Nanobody recognition of the ribosomal silencing factor RsfS

The target is ribosomal silencing factor RsfS from Silvanigrellales, possibly one domain of it, and the binder is a nanobody.

Target sequence: MNANTMKTTITVGDKELSHEDLAMLAIAVALDKKAVRPTAMDLRSVGAFTELFSIVSASNPRQVYAVAEAIRQFFKSRLGIMPVSVDGLESCTWVLIDYGFLFVHVFQEPTRELYQLEQLWSKAHIIPVSEEKCQELYQEVVENTNTVLSGESEFSQNSMA
Starting nanobody, the first incumbent: QVQLQESGGGLVQAGGSLRLSCAASGNISSSSVLGWYRQAPGKEREFVAGILKRVISYADSVKGRFTISRDNAKNTVYLQMNSLKPEDTAVYYCAAAQPSNGGKYWGQGTQVTVSS

Predicted starting complex, target first:
Amino acid sequence: MNANTMKTTITVGDKELSHEDLAMLAIAVALDKKAVRPTAMDLRSVGAFTELFSIVSASNPRQVYAVAEAIRQFFKSRLGIMPVSVDGLESCTWVLIDYGFLFVHVFQEPTRELYQLEQLWSKAHIIPVSEEKCQELYQEVVENTNTVLSGESEFSQNSMA
Amino acid sequence: QVQLQESGGGLVQAGGSLRLSCAASGNISSSSVLGWYRQAPGKEREFVAGILKRVISYADSVKGRFTISRDNAKNTVYLQMNSLKPEDTAVYYCAAAQPSNGGKYWGQGTQVTVSS
């Protein structure tokens, strides 16, 4: 069990992010890379496990790769979160990024239709996805992390932006 | 490339138990979705149970009676079927889908017959 599966929130700058926020953030990054059909599912509602799913579609393997890598890089650089595992990057018809508490699925659309992964957990609570609110969350995280990422400035000493 | 072989089916009286096994040959990822489906004569194949790593799902008709599990060291998925009913009579199929090679694979099926 890694540290990501034991936490209920992640602190970034002065903002606390829930696991639901992280599921939305993965979607927000994917939408920025022009993924479509975002779905967020709360599997906690149908079992004892603590996992959430973020599921998006891309049009071709190159876009699947770009989306998956953008999510991984954003989570690493902005949030300090590394996945437990990543699978599927060789073919990029379905990439699964396992963050412990969150599974991010990036599908090429025909593969998503073939597997119909959502239907396996059809009783799970669907978390509403608003693209506008995803954009707002994305921008808030970027703003709260820019002073840290721009160098060793006085981030902890003052709020210079 | 991946081959799936079910075993453990048979004839059992209502209220009885069976344990199905599905052995996978070839390279199967621990990130694969493994599942059990069933098909009664004249009906469409329906989902029974599935597992993706630690996340499990059951069809409503079997919840509380059936248990899916996997042994990654043996590349095997199991279906423990308890409190069997005549309506559970079907051919049971193992299925796998995995990110690493994008394929969906089916076994040949094993017959389960539950008599009253």

Every structure and outcome below is computed, and the verdicts rest on predicted interface quality, not on measured affinity. Residues are numbered sequentially along each chain.

1. The first design carries R54→K/P99→Y, and its predicted effect is strongly negative, so the incumbent stays. In the incumbent, R54 in CDR2 forms salt bridges with target E51 and D98, hydrogen-bonds through its side chain to the backbone of G100, and lies against F103. P99 in CDR3 rests on target D87 and W94. Neither replacement can be placed reliably in the model. Lysine keeps the positive charge, so if R54→K contributes, the likely loss is arginine's broader hydrogen-bonding ability. The pair does not show which mutation matters more.

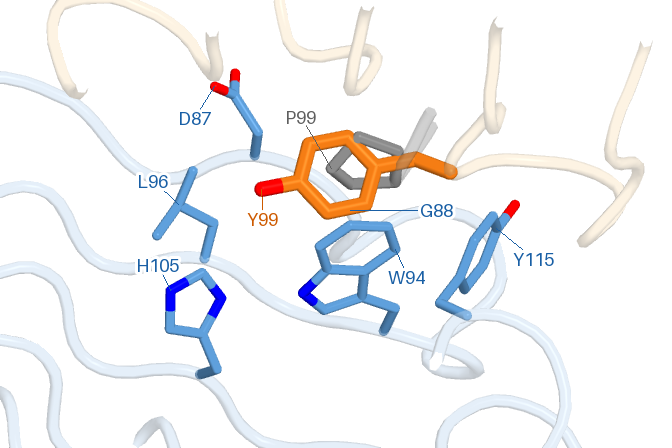
P99→Y near target residues D87, G88, W94, L96, H105 and Y115, with the old side chain gray, the new one orange and the target's residues blue. Each close-up shows one of several predicted models, with close polar atoms joined by dashes; the text follows the consensus of the predictions, so the two can differ.

2. With S29→V/I56→L, computed binding goes down, and the incumbent is kept. S29 in CDR1 hydrogen-bonds to target D87; V29 has no steady contact, plausibly because its side chain has no polar group to offer the aspartate. I56 in CDR2 holds target W121 through a backbone hydrogen bond, which L56 preserves while also touching F49. K53 gains a salt bridge with D87, yet the predicted balance remains unfavorable. The two mutations are not separated here.

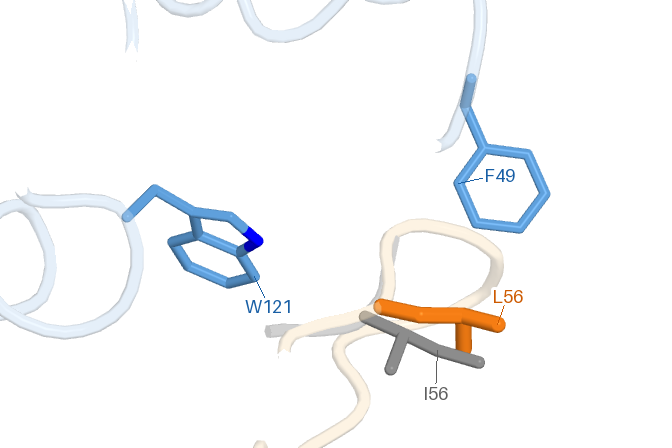
I56→L beside target residues F49 and W121.

3. S31→A/G103→E leaves computed binding essentially unchanged, and the incumbent remains in place. In CDR1, S31 both touches and hydrogen-bonds to target D87; A31 keeps the touch and loses the bond. In CDR3, residue 103 reaches target Y115 through its own backbone, with glycine or glutamate alike. That bond does not use the side chain, which may be why the model accepts so different a residue there. Opposing effects of the two mutations could also cancel.

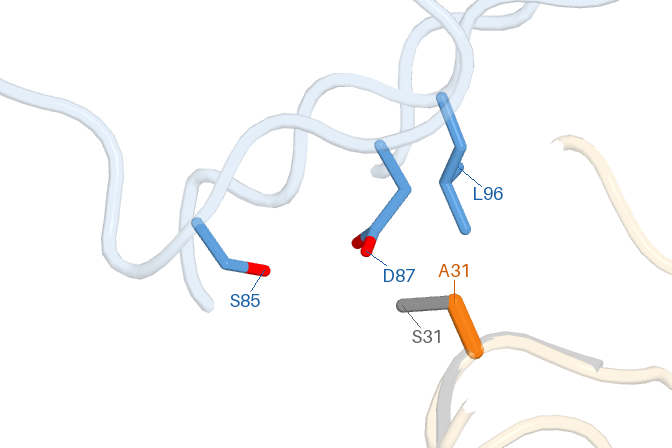
S31→A beside target residues S85, D87 and L96.

4. S31→H, on its own, has a negative predicted effect, so the incumbent is retained. On paper the histidine is the richer residue: it hydrogen-bonds to target S85, D87 and D98 and also lies against L96. Its neighbors pay, however. K53 loses its hydrogen bond to S85, and R54 loses its contact with E51. Histidine is much larger than serine, so it probably crowds the CDR2 side chains that already serve this acidic patch.

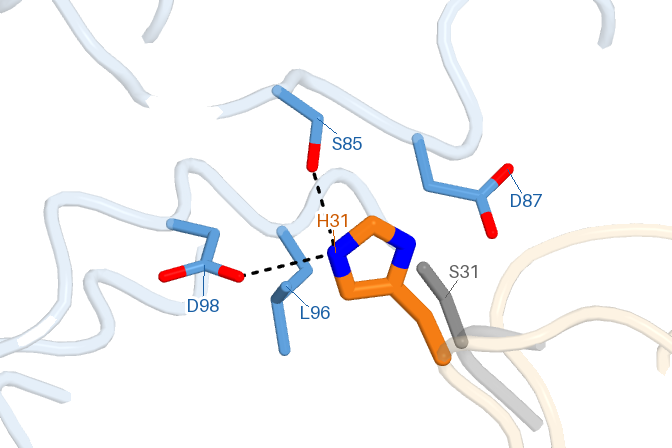
S31→H among target residues S85, D87, L96 and D98.

5. The next design combines S57→E/A97→L; computed binding goes down and neither mutation is carried forward. S57 in CDR2 touches target W121 and hydrogen-bonds through its side chain to the backbone of L120. E57 still meets W121 and adds V46, but the bond to L120 disappears, a plausible cost. In CDR3, L97 stays against target Y115, just as A97 does. Elsewhere V55 loses L43 and K104 loses Y115. The result cannot be assigned to either mutation alone.

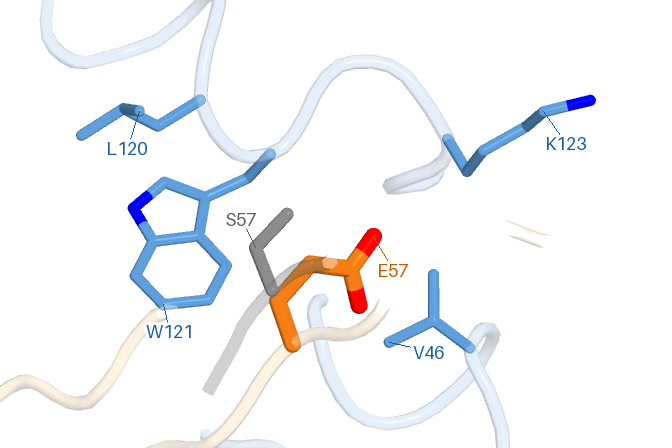
S57→E near target residues V46, L120, W121 and K123.

6. L52→F/S57→L brings a large drop in computed binding, and the incumbent stands. L52 in CDR2 sits against target F103 and W121. F52 turns to F53, L96, F103 and H105, and gives up W121. L57 touches V46 and W121 but loses the hydrogen bond to the backbone of L120, as expected of a side chain with no polar group. V55 also leaves W121, and R54 leaves E51. Both mutations may contribute.

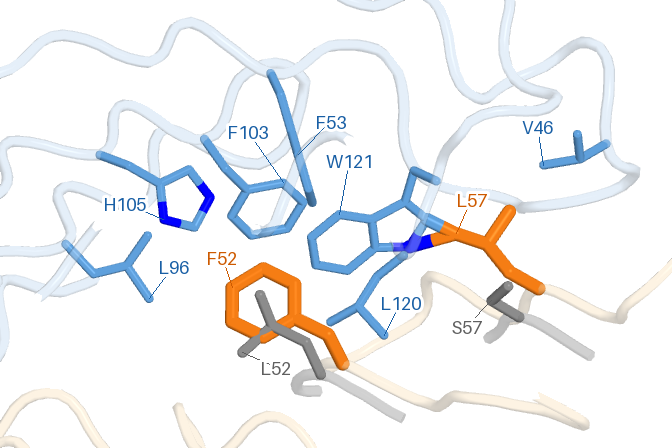
L52→F and S57→L among target residues V46, F53, L96, F103, H105, L120 and W121.

7. For R54→P/S100→A the predicted effect is again strongly negative; the incumbent does not change. R54 is the residue that pairs with target E51 and D98, while S100 in CDR3 makes only marginal contact with D87, G88 and S91. The model places neither new side chain with confidence. Proline has no charge to offer the two acids, which makes the loss of R54 the likelier problem, though S100→A is not tested separately.

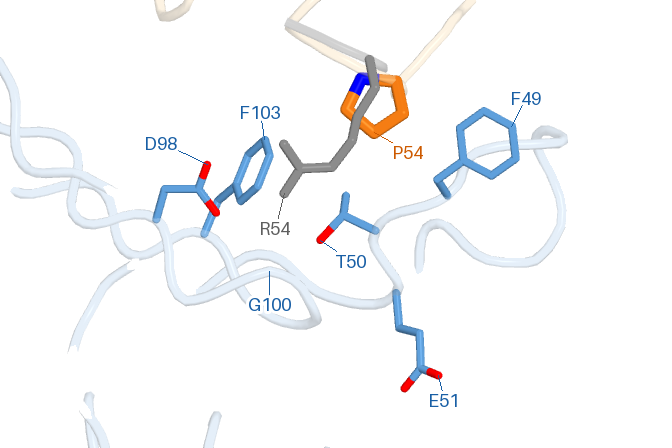
R54→P near target residues F49, T50, E51, D98, G100 and F103.

8. N101→G, a single mutation in CDR3, has a positive predicted effect and becomes part of the new incumbent. N101 has no steady contact with the target, and G101 does little more than graze Y115. The only other change is that D60, a framework residue already in a salt bridge with target K123, now also lies against it. These contacts hardly account for the gain. Glycine is small and flexible, so the loop may simply settle more easily, but that is conjecture.

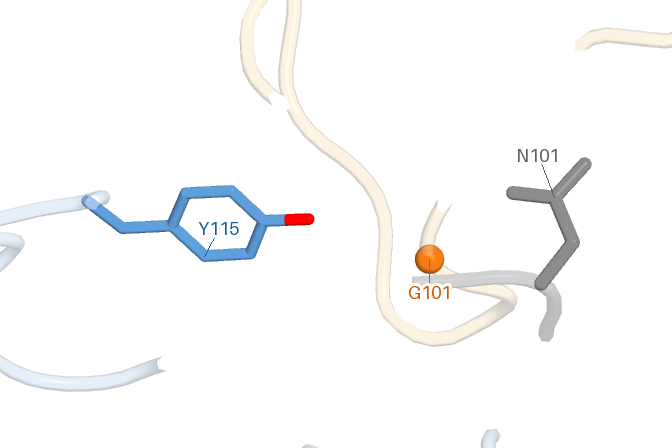
N101→G beside target residue Y115.

9. Tested on the new incumbent, R54→S/G101→S sends computed binding down, and G101 and R54 both stay. S54 only skims target F49 and T50, and the contacts with E51, D98, G100 and F103 are gone. V55 shifts as well, trading L43 and E51 for A48 and T50. S101 touches Y115 as slightly as G101 does. Serine is short and uncharged, so it probably cannot replace arginine opposite two acids, although G101→S may share the blame.

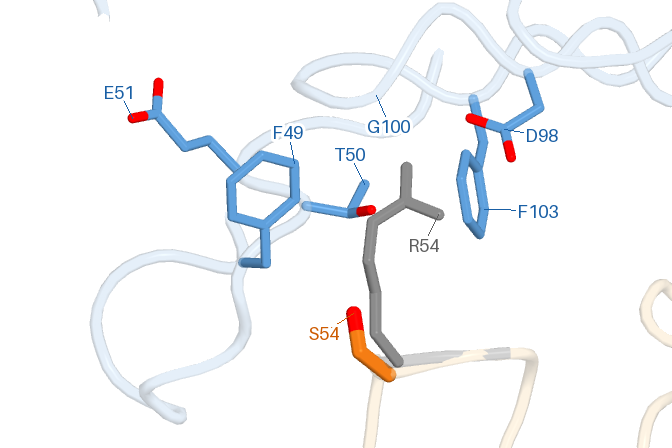
R54→S near target residues F49, T50, E51, D98, G100 and F103.

10. S57→W alone produces a large fall in computed binding, leaving the incumbent as it was. The contacts at position 57 look good in isolation: W57 keeps the side-chain hydrogen bond to the backbone of target L120 and lies against both L120 and W121. But V55, its CDR2 neighbor, loses W121. The likely fault is size, since tryptophan is far bulkier than serine. Keeping the hydrogen bond is evidently not enough for the model.

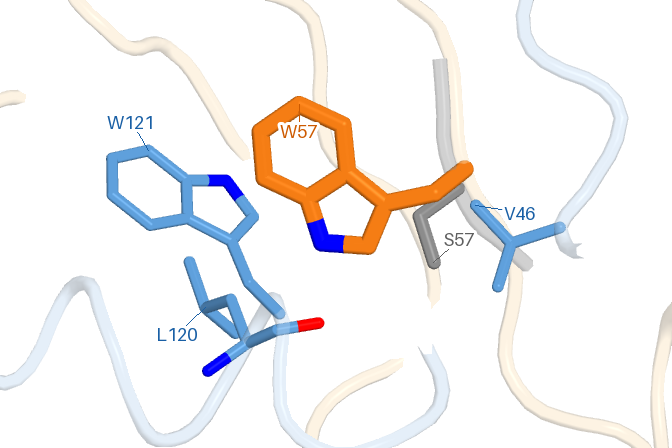
S57→W beside target residues V46, L120 and W121.

11. G101→I is also a single mutation, and its predicted effect is negative; the incumbent keeps its glycine. I101 grazes target Y115 no more firmly than G101 does, so the added hydrophobic surface finds no real partner. D60 loses its contact with K123, though not its salt bridge. The contacts explain only part of this result. A branched side chain restricts the backbone more than glycine does, which may matter in this CDR3 loop.

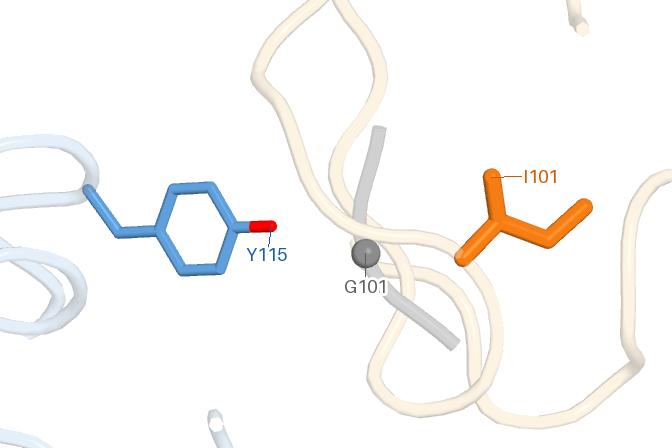
G101→I beside target residue Y115.

12. With A97→L/P99→N, computed binding goes up, and both mutations enter the incumbent. N99 stays against target D87 and W94, as P99 does, and adds side-chain hydrogen bonds to the backbone of G88 and W94. Asparagine's amide can form such bonds and proline's side chain cannot, a reasonable source of the gain. L97 remains on Y115. Nearby, L52 reaches W94, Q98 gains a backbone hydrogen bond to Y115, and G101 gains one to S91. R54 loses its contact with E51, and V55 loses L43. The share due to A97→L is unknown.

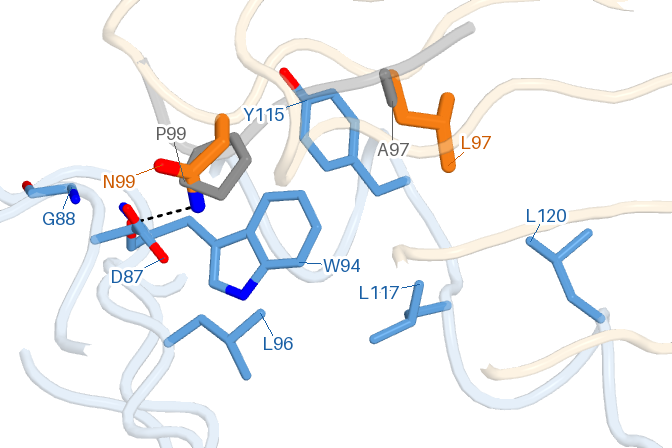
A97→L and P99→N among target residues D87, G88, W94, L96, Y115, L117 and L120.

13. L97→M/G103→I makes no real difference to computed binding, and the incumbent is kept. M97 touches target L117 as well as Y115, while I103 retains the backbone hydrogen bond to Y115. N99 changes its bonding: its side chain releases the backbone of G88 and W94, and its own backbone bonds to S91 and T93 instead. V55 loses F53. Gains and losses may roughly cancel, which would fit the flat result.

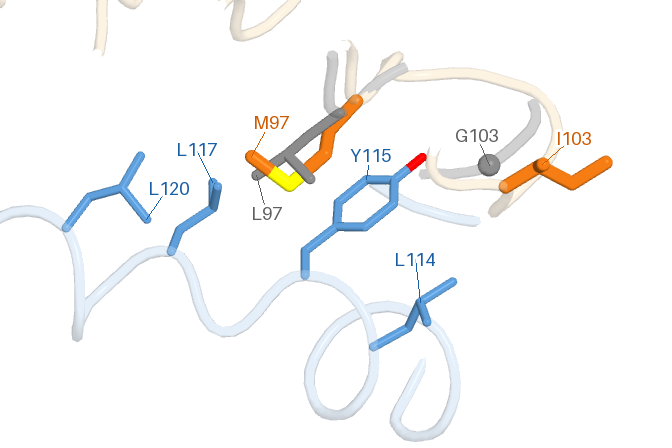
L97→M and G103→I near target residues L114, Y115, L117 and L120.

14. L97→I/G101→D has a strongly negative predicted effect, so the incumbent holds. I97 touches target W94 as well as Y115, but the rest of CDR3 rearranges. D101 loses the backbone hydrogen bond to S91 that G101 makes, and N99 loses both of its side-chain bonds to the backbone of G88 and W94. The backbone bond to Y115 passes from Q98 to G102. Replacing flexible glycine may disturb the loop, but the two mutations cannot be told apart.

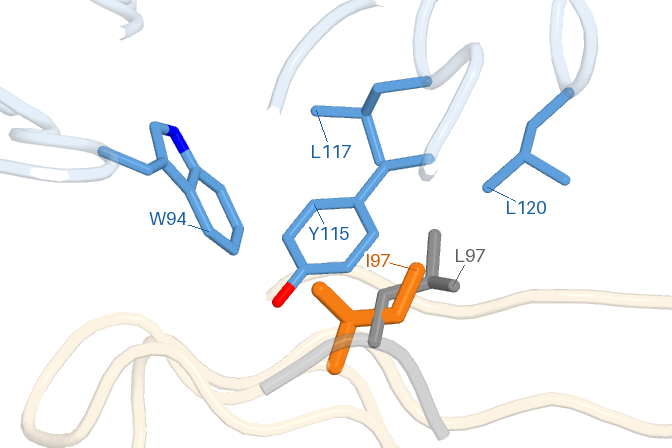
L97→I beside target residues W94, Y115, L117 and L120.

15. R54→H/S57→D lowers computed binding by a large margin, and neither mutation is kept. H54 touches only target F49, losing the salt bridge with D98, the bond to the backbone of G100 and the contact with F103. D57 hydrogen-bonds to the backbone of S122 instead of L120. I56 loses its backbone bond to W121, and K104 loses L114 and Y115. Histidine is shorter than arginine and often uncharged, so it is probably a poor partner for D98. The aspartate's share is unresolved.

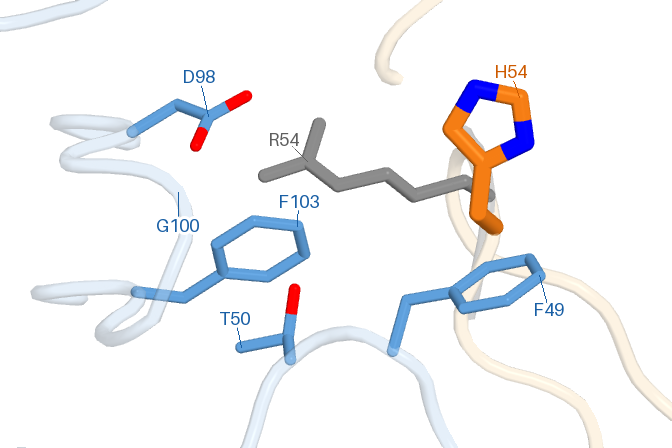
R54→H near target residues F49, T50, D98, G100 and F103.

16. Y58→D/Q98→L has a positive predicted effect, and both mutations join the incumbent. Position 58 in CDR2 has no steady target contact with either residue. In CDR3, L98 keeps the backbone hydrogen bond to target Y115 that Q98 makes. The backbone bond to S91 moves from G101 to S100. These contacts do not explain the improvement, and nothing here shows which mutation provides it.

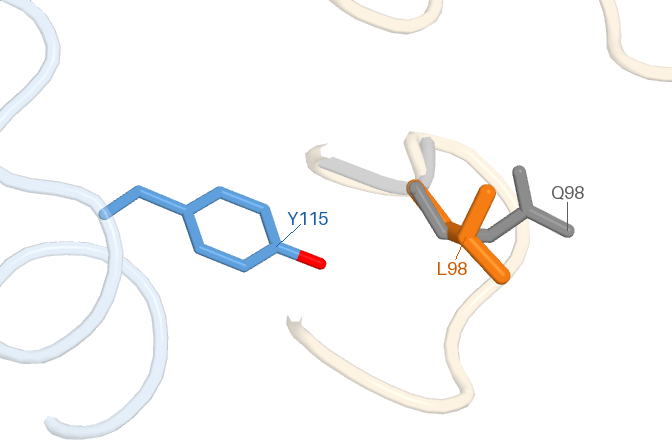
Q98→L beside target residue Y115.

The overall best design is therefore the starting nanobody with Y58→D/A97→L/Q98→L/P99→N/N101→G, and its computed binding is far better than that of the start.

Final sequence: QVQLQESGGGLVQAGGSLRLSCAASGNISSSSVLGWYRQAPGKEREFVAGILKRVISDADSVKGRFTISRDNAKNTVYLQMNSLKPEDTAVYYCAALLNSGGGKYWGQGTQVTVSS

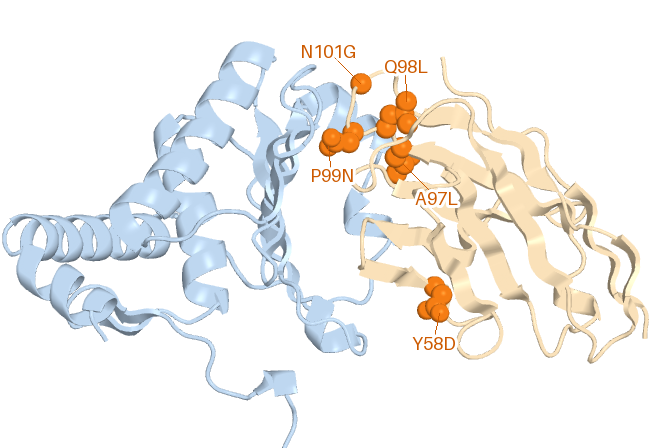
The whole complex, with the target pale blue, the nanobody pale orange, and the side chains that differ from the start shown as orange spheres.

What this target wants from a binder, as far as the predictions go, is a positive CDR2 facing its acids and a compact, well-bonded CDR3. Arginine is favored at position 54, opposite E51, D98 and the backbone of G100; lysine, proline, serine and histidine all accompany losses, though always beside a second mutation. K53 complements it at S85 and D98.

Position 57 favors a small side chain that can hydrogen-bond to the backbone of L120. Tryptophan fails there by itself, and glutamate, leucine and aspartate fail in company. Around it, L52, V55 and I56 hold the aromatic surface of F103 and W121, so bulk that displaces them is best avoided.

In CDR1, the predictions favor a small residue at 31: alanine is tolerated in a pair, while histidine alone is unfavorable. A polar residue at 29, near D87, looks sensible but is less certain.

In CDR3, asparagine at 99 suits D87, G88 and W94, and a hydrophobic residue at 97 suits Y115, with leucine or methionine better supported than isoleucine. Glycine is favored at 101, where isoleucine alone is unfavorable and serine and aspartate appear only in losing pairs. Position 103 seems tolerant, because its backbone makes the contact. Aspartate at 58 and leucine at 98 are favored together, for reasons the contacts leave open.